The starting design was a 68-residue helical minibinder that lay against a bacterial CENP-V/GFA domain-containing protein, chiefly through its first and third helices. All structures and outcomes here were computed rather than measured, so every effect on binding is a prediction.

Target sequence: MIKGSCCCKAVQFELANKPSFVGTCHCSRCRKVGARTIAFINKEDLGWIAGKDCVQVFEPIAPYIYARCFCKICGTSLGEILSTEDSFPIAANALDGDFGLTNQSHEFVGEKPSWYNICDDAPQNDGHPEKV

Starting design: QSREERQLEYLEELSRRSRAVQAALRAGRVTDEGKEAYIALAQTASELGFLDGRELFRAMNIIRKLSS

The predicted pose of the binder on its target:
């Protein structure tokens, strides 16, 4: 079991299996949410331990359609953790401990702020051609 | 039609097709035509600049599942 939590520990969850992948998006929307690195998980692996009722939903504003979540007490980004999809991205920073994956890609690198340096060897892409 | 209205249409259709292909995958009924249709829609949305990073990763995740 891989444990996850918010900063204040009111929200606690676990994963039965490691994420299917971990990736980092440098686009302005992901930067402003404060959760640029996502872990893609399967819904069937997610288990709630405590504080599901502390998870606040940010309803999407058109043209976007997926809700993002955060802890209503401390603001920790949780990603799409309340999604009803079979799989969805959560904020990798909410995962506690080592789950055997490192960041596997960088997308929208052209939007990366100049004050941040990428230090891993993962592929760096602009997110327009060739990625789909 | 505004760019945002077009973007919303693409994201909604991509969402609908994502659910359909995943349901087909669970049932063992996904076809080559279904896979190719999803991939083509995702590629077009990407080329138009309608996918941000999370939408792009979501499409990539689905495509990986369809290709395994």
């Amino acid at each position: 079991m891989i444990k996850g939590s918010c900063c204040c520990k009111a929200v606690q969850f676990e994963l039965a299996n490691k994420p299917s992948f971990v990736g980092t998006c440098h686009c302005s929307r992901c930067r402003k949410v404060g959760a640029r690195t996502i872990a893609f998980i399967n819904k069937e692996d997610l288990g709630w331990i405590a504080g599901k009722d502390c998870v606040q939903v940010f309803e999407p504003i058109a043209p976007y359609i997926y809700a993002r979540c955060f802890c209503k007490i401390c603001g920790t980004s949780l990603g799409e953790i309340l999604s009803t999809e079979d799989s969805f991205p959560i904020a990798a920073n909410a995962l506690d401990g080592d789950f055997g994956l490192t960041n596997q890609s960088h997308e929208f690198v052209g939007e990366k702020p100049s004050w941040y340096n990428i230090c891993d060897d993962a592929p760096q892409n602009d997110g327009h051609p060739e990625k789909v | 039609q505004s760019r945002e209205e077009r973007q919303l249409e693409y994201l909604e259709e991509l969402s609908r097709r994502s659910r359909a292909v995943q349901a087909a995958l669970r049932a063992g009924r996904v076809t080559d035509e279904g896979k190719e249709a999803y991939i083509a829609l995702a590629q077009t949305a990407s080329e138009l600049g309608f996918l941000d990073g999370r939408e792009l990763f979501r499409a990539m995740n689905i495509i990986r599942k369809l290709s395994s």

Binder helix 1 ran along two target loops, one bearing Pro63, Tyr64, Ile65 and Tyr66, the other the acidic Glu85 and Asp86. Helix 3 faced the target's strands, where binder Phe57 sat among Phe21, Gly23, Thr24, Cys25, Ile38, Phe40 and Glu107. Each trial was compared with the baseline, the best design up to that point.

## Trial 1: E4L and N61R

With E4L and N61R, predicted binding got much worse. Binder Glu4 had only grazed target Pro63, whereas Asn61 on helix 3 had hydrogen-bonded to target Ser20 and Ser87 and rested on Phe21 and Phe40. The variant could not be placed reliably. Arginine may have been too long for that site, but neither substitution was tested alone.

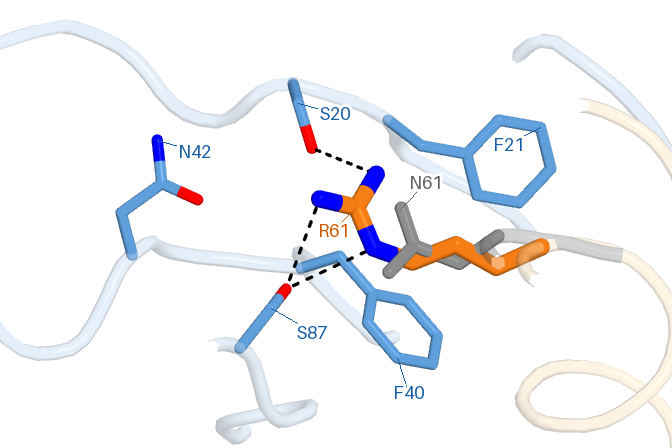
N61R, with the old side chain in gray, the new in orange, and target residues including Ser20, Phe21, Phe40 and Ser87 in blue. Dashes in these pictures mark polar contacts in a single prediction; the text counts only contacts that most of the models share.

## Trial 2: L8M and S15V

The consequence of L8M and S15V, both on helix 1, was weakened binding in the model. Methionine kept leucine's contact with target Pro63 and added Ala62. Valine lay against target Ile65 and Tyr66 but gave up serine's hydrogen bond to Tyr66. The added nonpolar contact apparently did not repay what the pair disturbed.

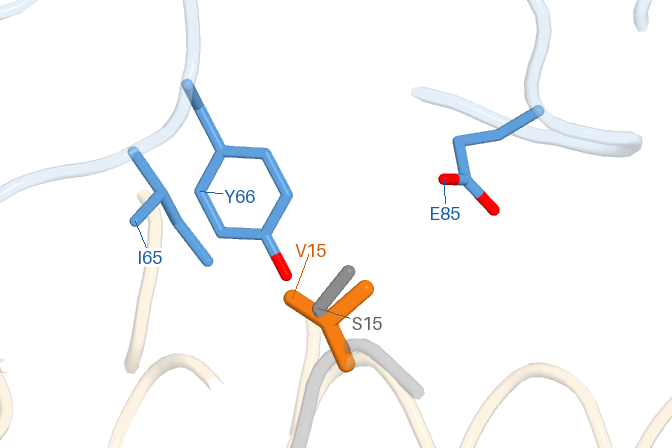
S15V beside target Ile65, Tyr66 and Glu85.

## Trial 3: L8Y and E55S

After L8Y and E55S, the binder was predicted to hold the target more tightly than the baseline did. Tyrosine spanned target Pro63 and Ile65, where leucine had reached only the proline, while serine on helix 3 largely withdrew from target Tyr66. Binder Arg54 now lay against that ring. Broader aromatic packing, removal of the glutamate, or both may have helped. The pair was carried forward.

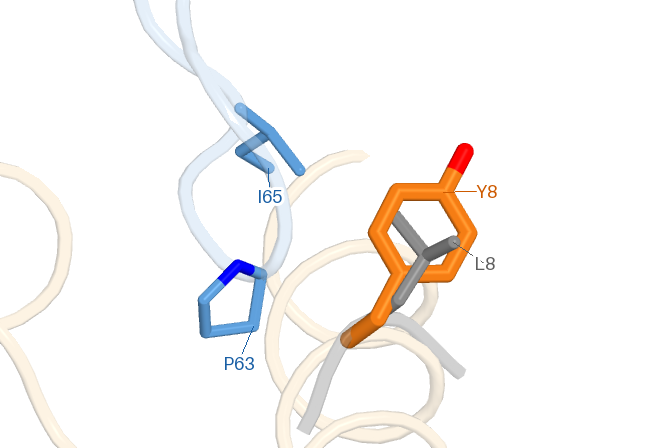
L8Y with target Pro63 and Ile65.

## Trial 4: S18L

When it came to S18L, modelled binding got much worse, and no dependable pose emerged. The serine on helix 1 had only brushed target Tyr66 and Glu85. A bulky nonpolar group probably found too little room in this partly charged spot.

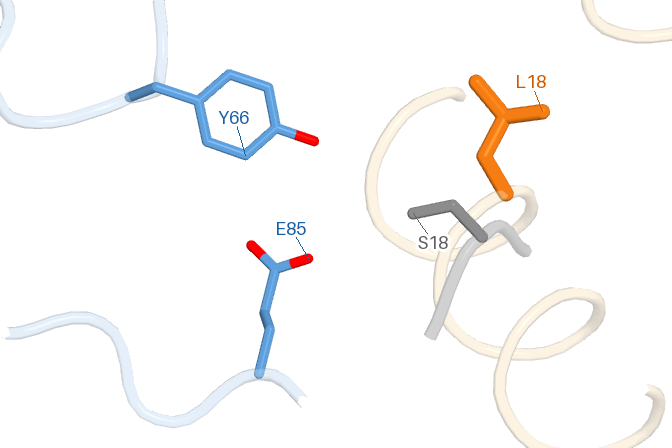
S18L laid onto the baseline pose, near target Tyr66 and Glu85.

## Trial 5: Q22Y

The computed consequence of Q22Y was preserved binding. On helix 1, tyrosine settled against target Asp86 and Ser87, which glutamine had scarcely reached, but binder Ser15 lost its hydrogen bond to target Tyr66. Gains and losses may have cancelled, and the substitution was not kept.

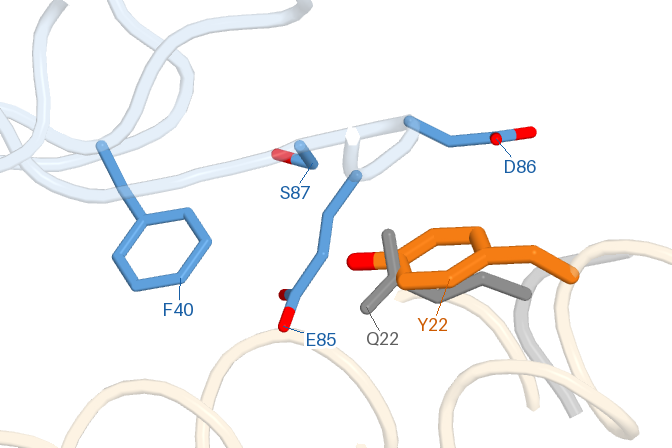
Q22Y near target Glu85, Asp86 and Ser87.

## Trial 6: R54D

After R54D, the binder was expected to hold on more loosely than the baseline. The arginine on helix 3 had formed a salt bridge with target Glu80 while lying near the like-charged Arg68. Aspartate reversed the arrangement, pairing with target Arg68 and approaching Glu80, and it packed against neither. A negative charge beside that glutamate was plausibly the poorer compromise.

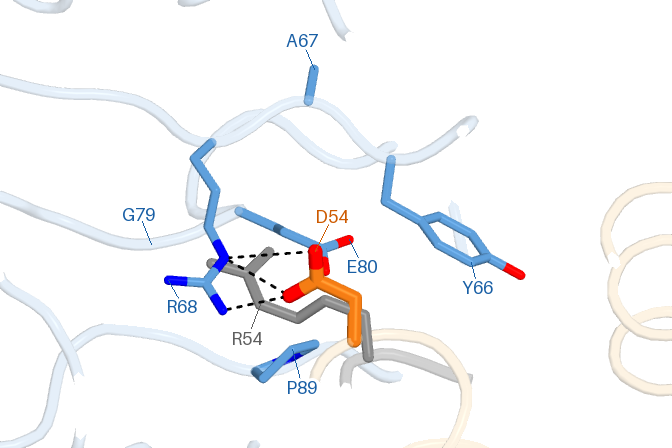
R54D among target Tyr66, Arg68 and Glu80.

## Trial 7: A59R

With A59R, predicted binding fell sharply, leaving the binder without a trustworthy placement. The alanine on helix 3 had made only glancing contact with target Pro129. That contact did not explain the result, though a long, charged side chain may have crowded the interface.

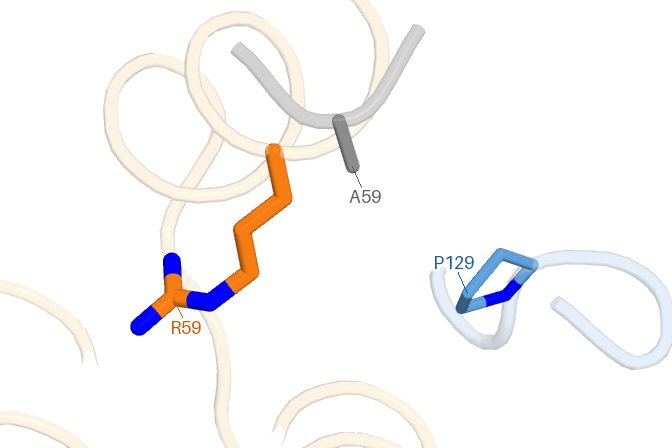
A59R next to target Pro129.

## Trial 8: R26T and S46W

The result of R26T and S46W was greatly weakened binding in the model, with no reliable pose. Binder Arg26 on helix 1 had formed a salt bridge with target Asp86, and Ser46 on helix 2 had hydrogen-bonded to target His128 and the Gly127 backbone. Either the lost charge or tryptophan's bulk could have been responsible.

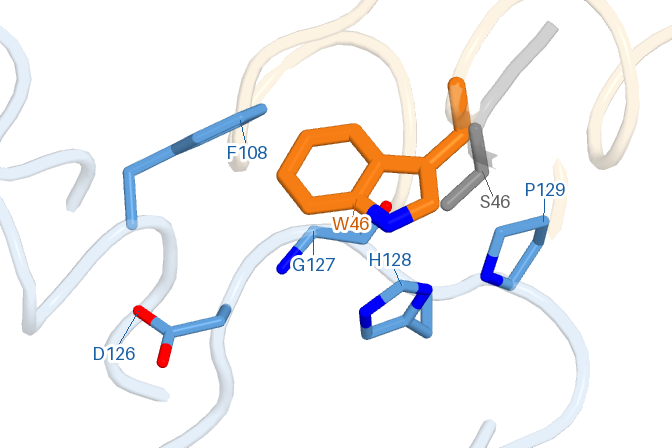
S46W laid onto the baseline pose, near target Gly127, His128 and Pro129.

## Trial 9: Q43L and R58V

After Q43L and R58V, the predicted hold was far looser than the baseline's. Leucine on helix 2 gained packing against target Pro129 and Lys131. On helix 3, Arg58 had touched target Phe40, hydrogen-bonded to Tyr66 and paired with Glu80 and Glu85, whereas valine retained only Phe40. Losing that polar network was a likely cause, although the two substitutions were not separated.

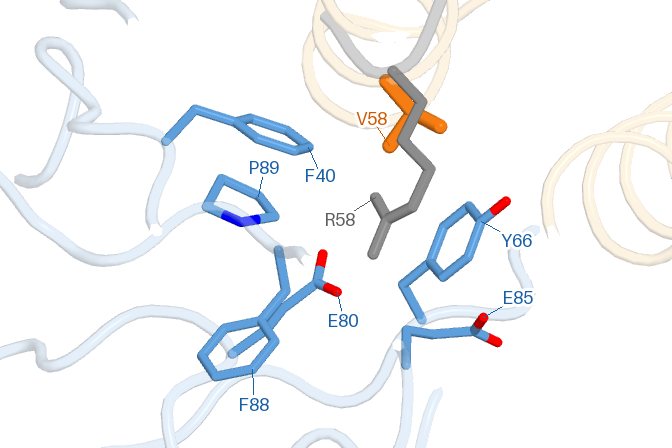
R58V facing target Phe40, Tyr66, Glu80 and Glu85.

## Trial 10: R26F and D52A

As for R26F and D52A, computed binding got much worse, and the pose became uncertain. Phenylalanine could not replace the salt bridge to target Asp86, and alanine shortened a loop residue that had leaned on target Tyr64. A second setback involving binder Arg26 suggested that its charge mattered, without isolating it.

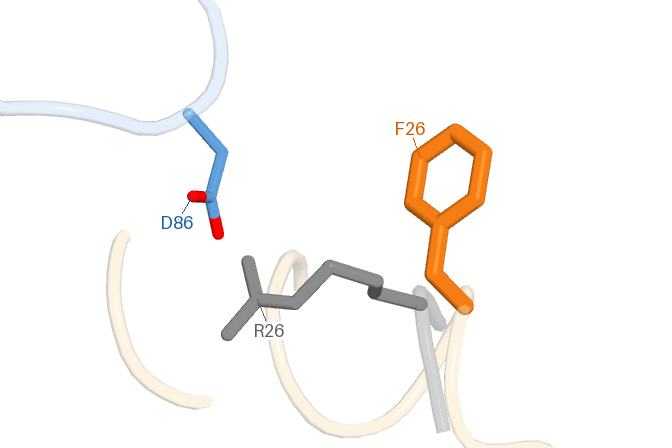
R26F laid onto the baseline pose, beside target Asp86.

## Trial 11: R58H

The predicted consequence of R58H was strengthened binding. Histidine gave up arginine's salt bridges to target Glu80 and Glu85, but it nestled among Phe40, Tyr66, Glu80 and Pro89 and hydrogen-bonded to Glu80. Binder Arg19 now paired with target Glu85, and binder Asp52 with target Arg29. A compact polar ring seemed to suit this aromatic and acidic site, and R58H joined the baseline.

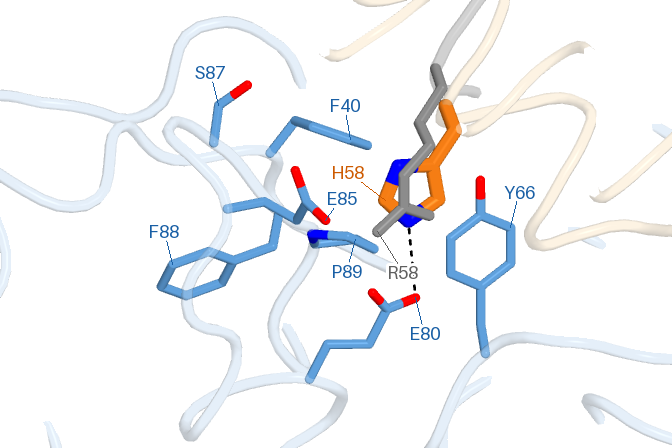
R58H among target Phe40, Tyr66, Glu80 and Pro89.

## Trial 12: R54I

After R54I, the modelled binder held on about as tightly as the baseline, which was retained. Isoleucine stayed against target Tyr66, losing the Glu80 salt bridge and a hydrogen bond to the Ala67 backbone, but also escaping repulsion from Arg68. Read with R54D, this suggested that positive charge was dispensable here and negative charge unwelcome.

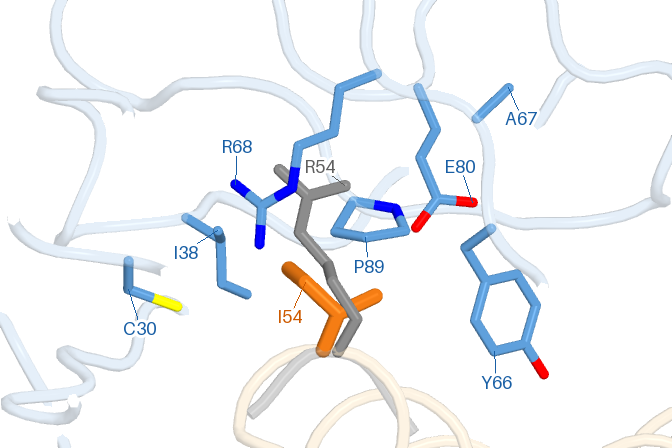
R54I near target Tyr66, Ala67, Arg68 and Glu80.

## Trial 13: F57M

With F57M, predicted binding got much worse. Methionine touched nearly the same target strand residues, losing Thr24 and adding Phe21. The list of partners thus explained little, but a flexible chain probably covered the surface over target Gly23 less well than a flat, rigid ring.

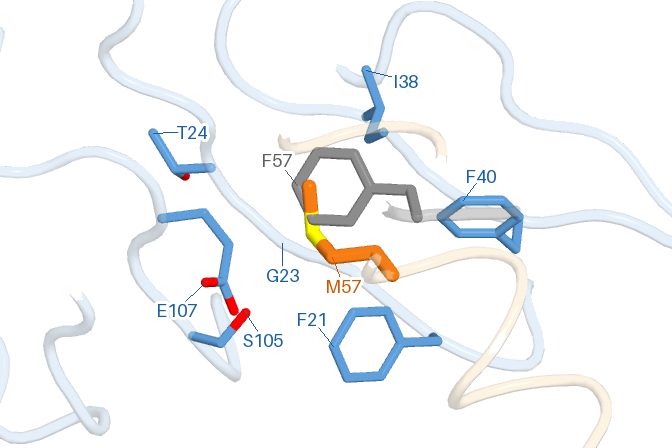
F57M over target Phe21, Gly23, Ile38 and Phe40.

## Trial 14: Y8V and S55K

Y8V and S55K brought greatly weakened binding in the model, and no credible pose. Valine lacked the reach of the tyrosine that had spanned target Pro63 and Ile65, while lysine put length and charge near target Tyr66. These positions again changed together, so their separate effects remained unknown.

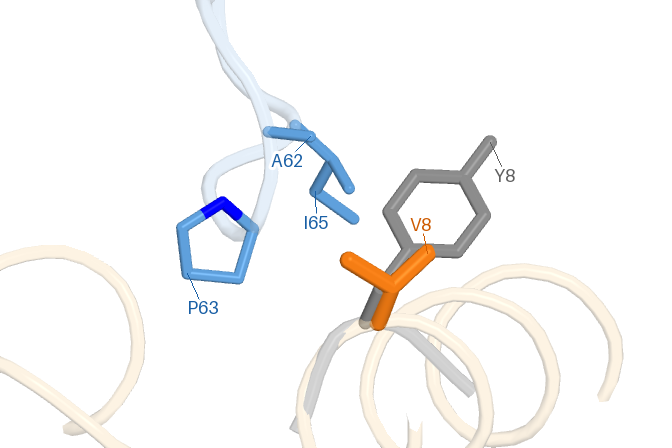
Y8V laid onto the baseline pose, beside target Ala62, Pro63 and Ile65.

## Trial 15: E4I and F57I

After E4I and F57I, the binder was expected to hold on far more loosely than the baseline. Binder Ile4 kept target Pro63 and added Ala62, while binder Ile57 gained target Phe21 but lost Thr24 and Cys25. Given the result for F57M alone, the missing aromatic ring was the likelier cause.

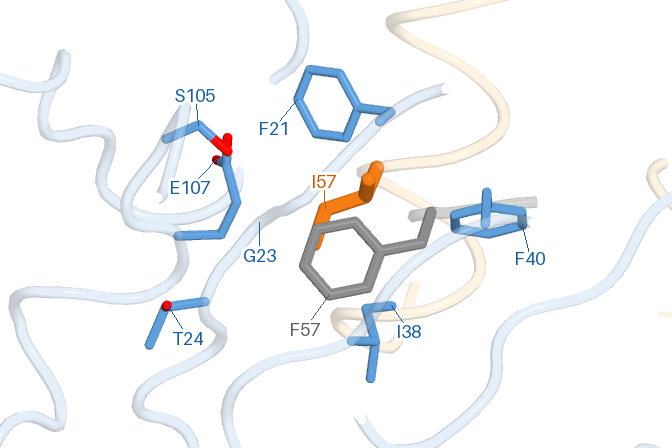
F57I over target Gly23, Thr24, Ile38 and Phe40.

## Trial 16: S46A

When it came to S46A, computed binding stayed about where it was. In this baseline the serine only skimmed target Pro129, and alanine rested against His128 instead. The hydroxyl appeared unnecessary, but the substitution was not adopted.

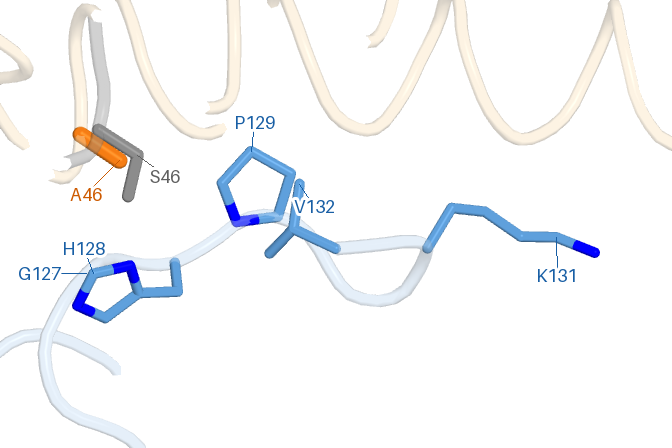
S46A near target Gly127, His128 and Pro129.

## Trial 17: R64S

The predicted consequence of R64S was severely weakened binding. Near the end of helix 3, arginine had lain on target Phe21 and hydrogen-bonded to the Ser20 backbone. Serine, presumably too short, made no lasting contact, and binder His58 also lost its hydrogen bond to target Glu80.

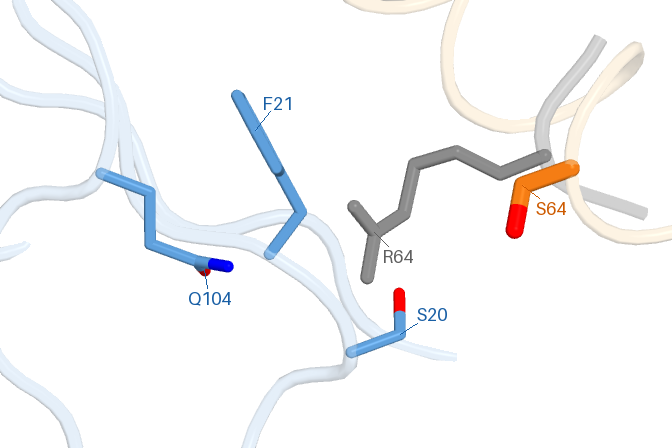
R64S with target Ser20, Phe21 and Gln104.

## What the target favored

The best design was that of trial 11, carrying L8Y, E55S and R58H, and its predicted binding was far better than the starting design's.

Final design: QSREERQYEYLEELSRRSRAVQAALRAGRVTDEGKEAYIALAQTASELGFLDGRSLFHAMNIIRKLSS

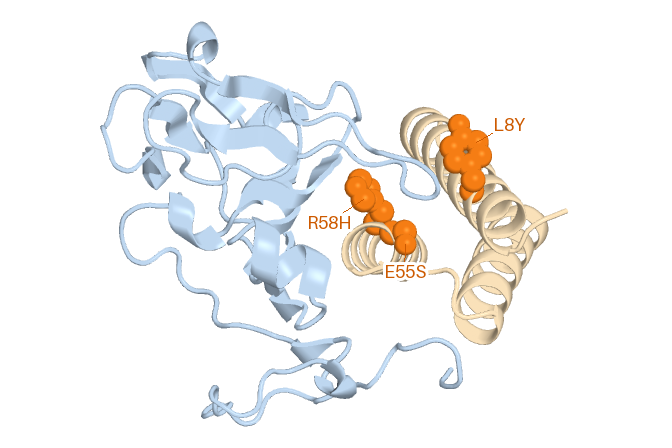
The final complex, with the target in pale blue, the binder in pale orange, and the side chains that differ from the start as orange spheres.

The predictions favored a binder anchored by helix 3, with an aromatic ring at position 57 over the target's strands, a compact hydrogen-bonding ring at 58 beside target Phe40 and Glu80, and a long arginine at 64 reaching target Ser20 and Phe21. Paired substitutions gave less certain support to binder Tyr8 with Ser55, to Asn61, and to Arg26 opposite target Asp86.

The binder tolerated tyrosine at 22, alanine at 46 and isoleucine at 54. The predictions disfavored aspartate at 54, nonaromatic replacements at 57 and a short side chain at 64. They also went against leucine at 18 and arginine at 59, where small residues were preferred despite hardly touching the target.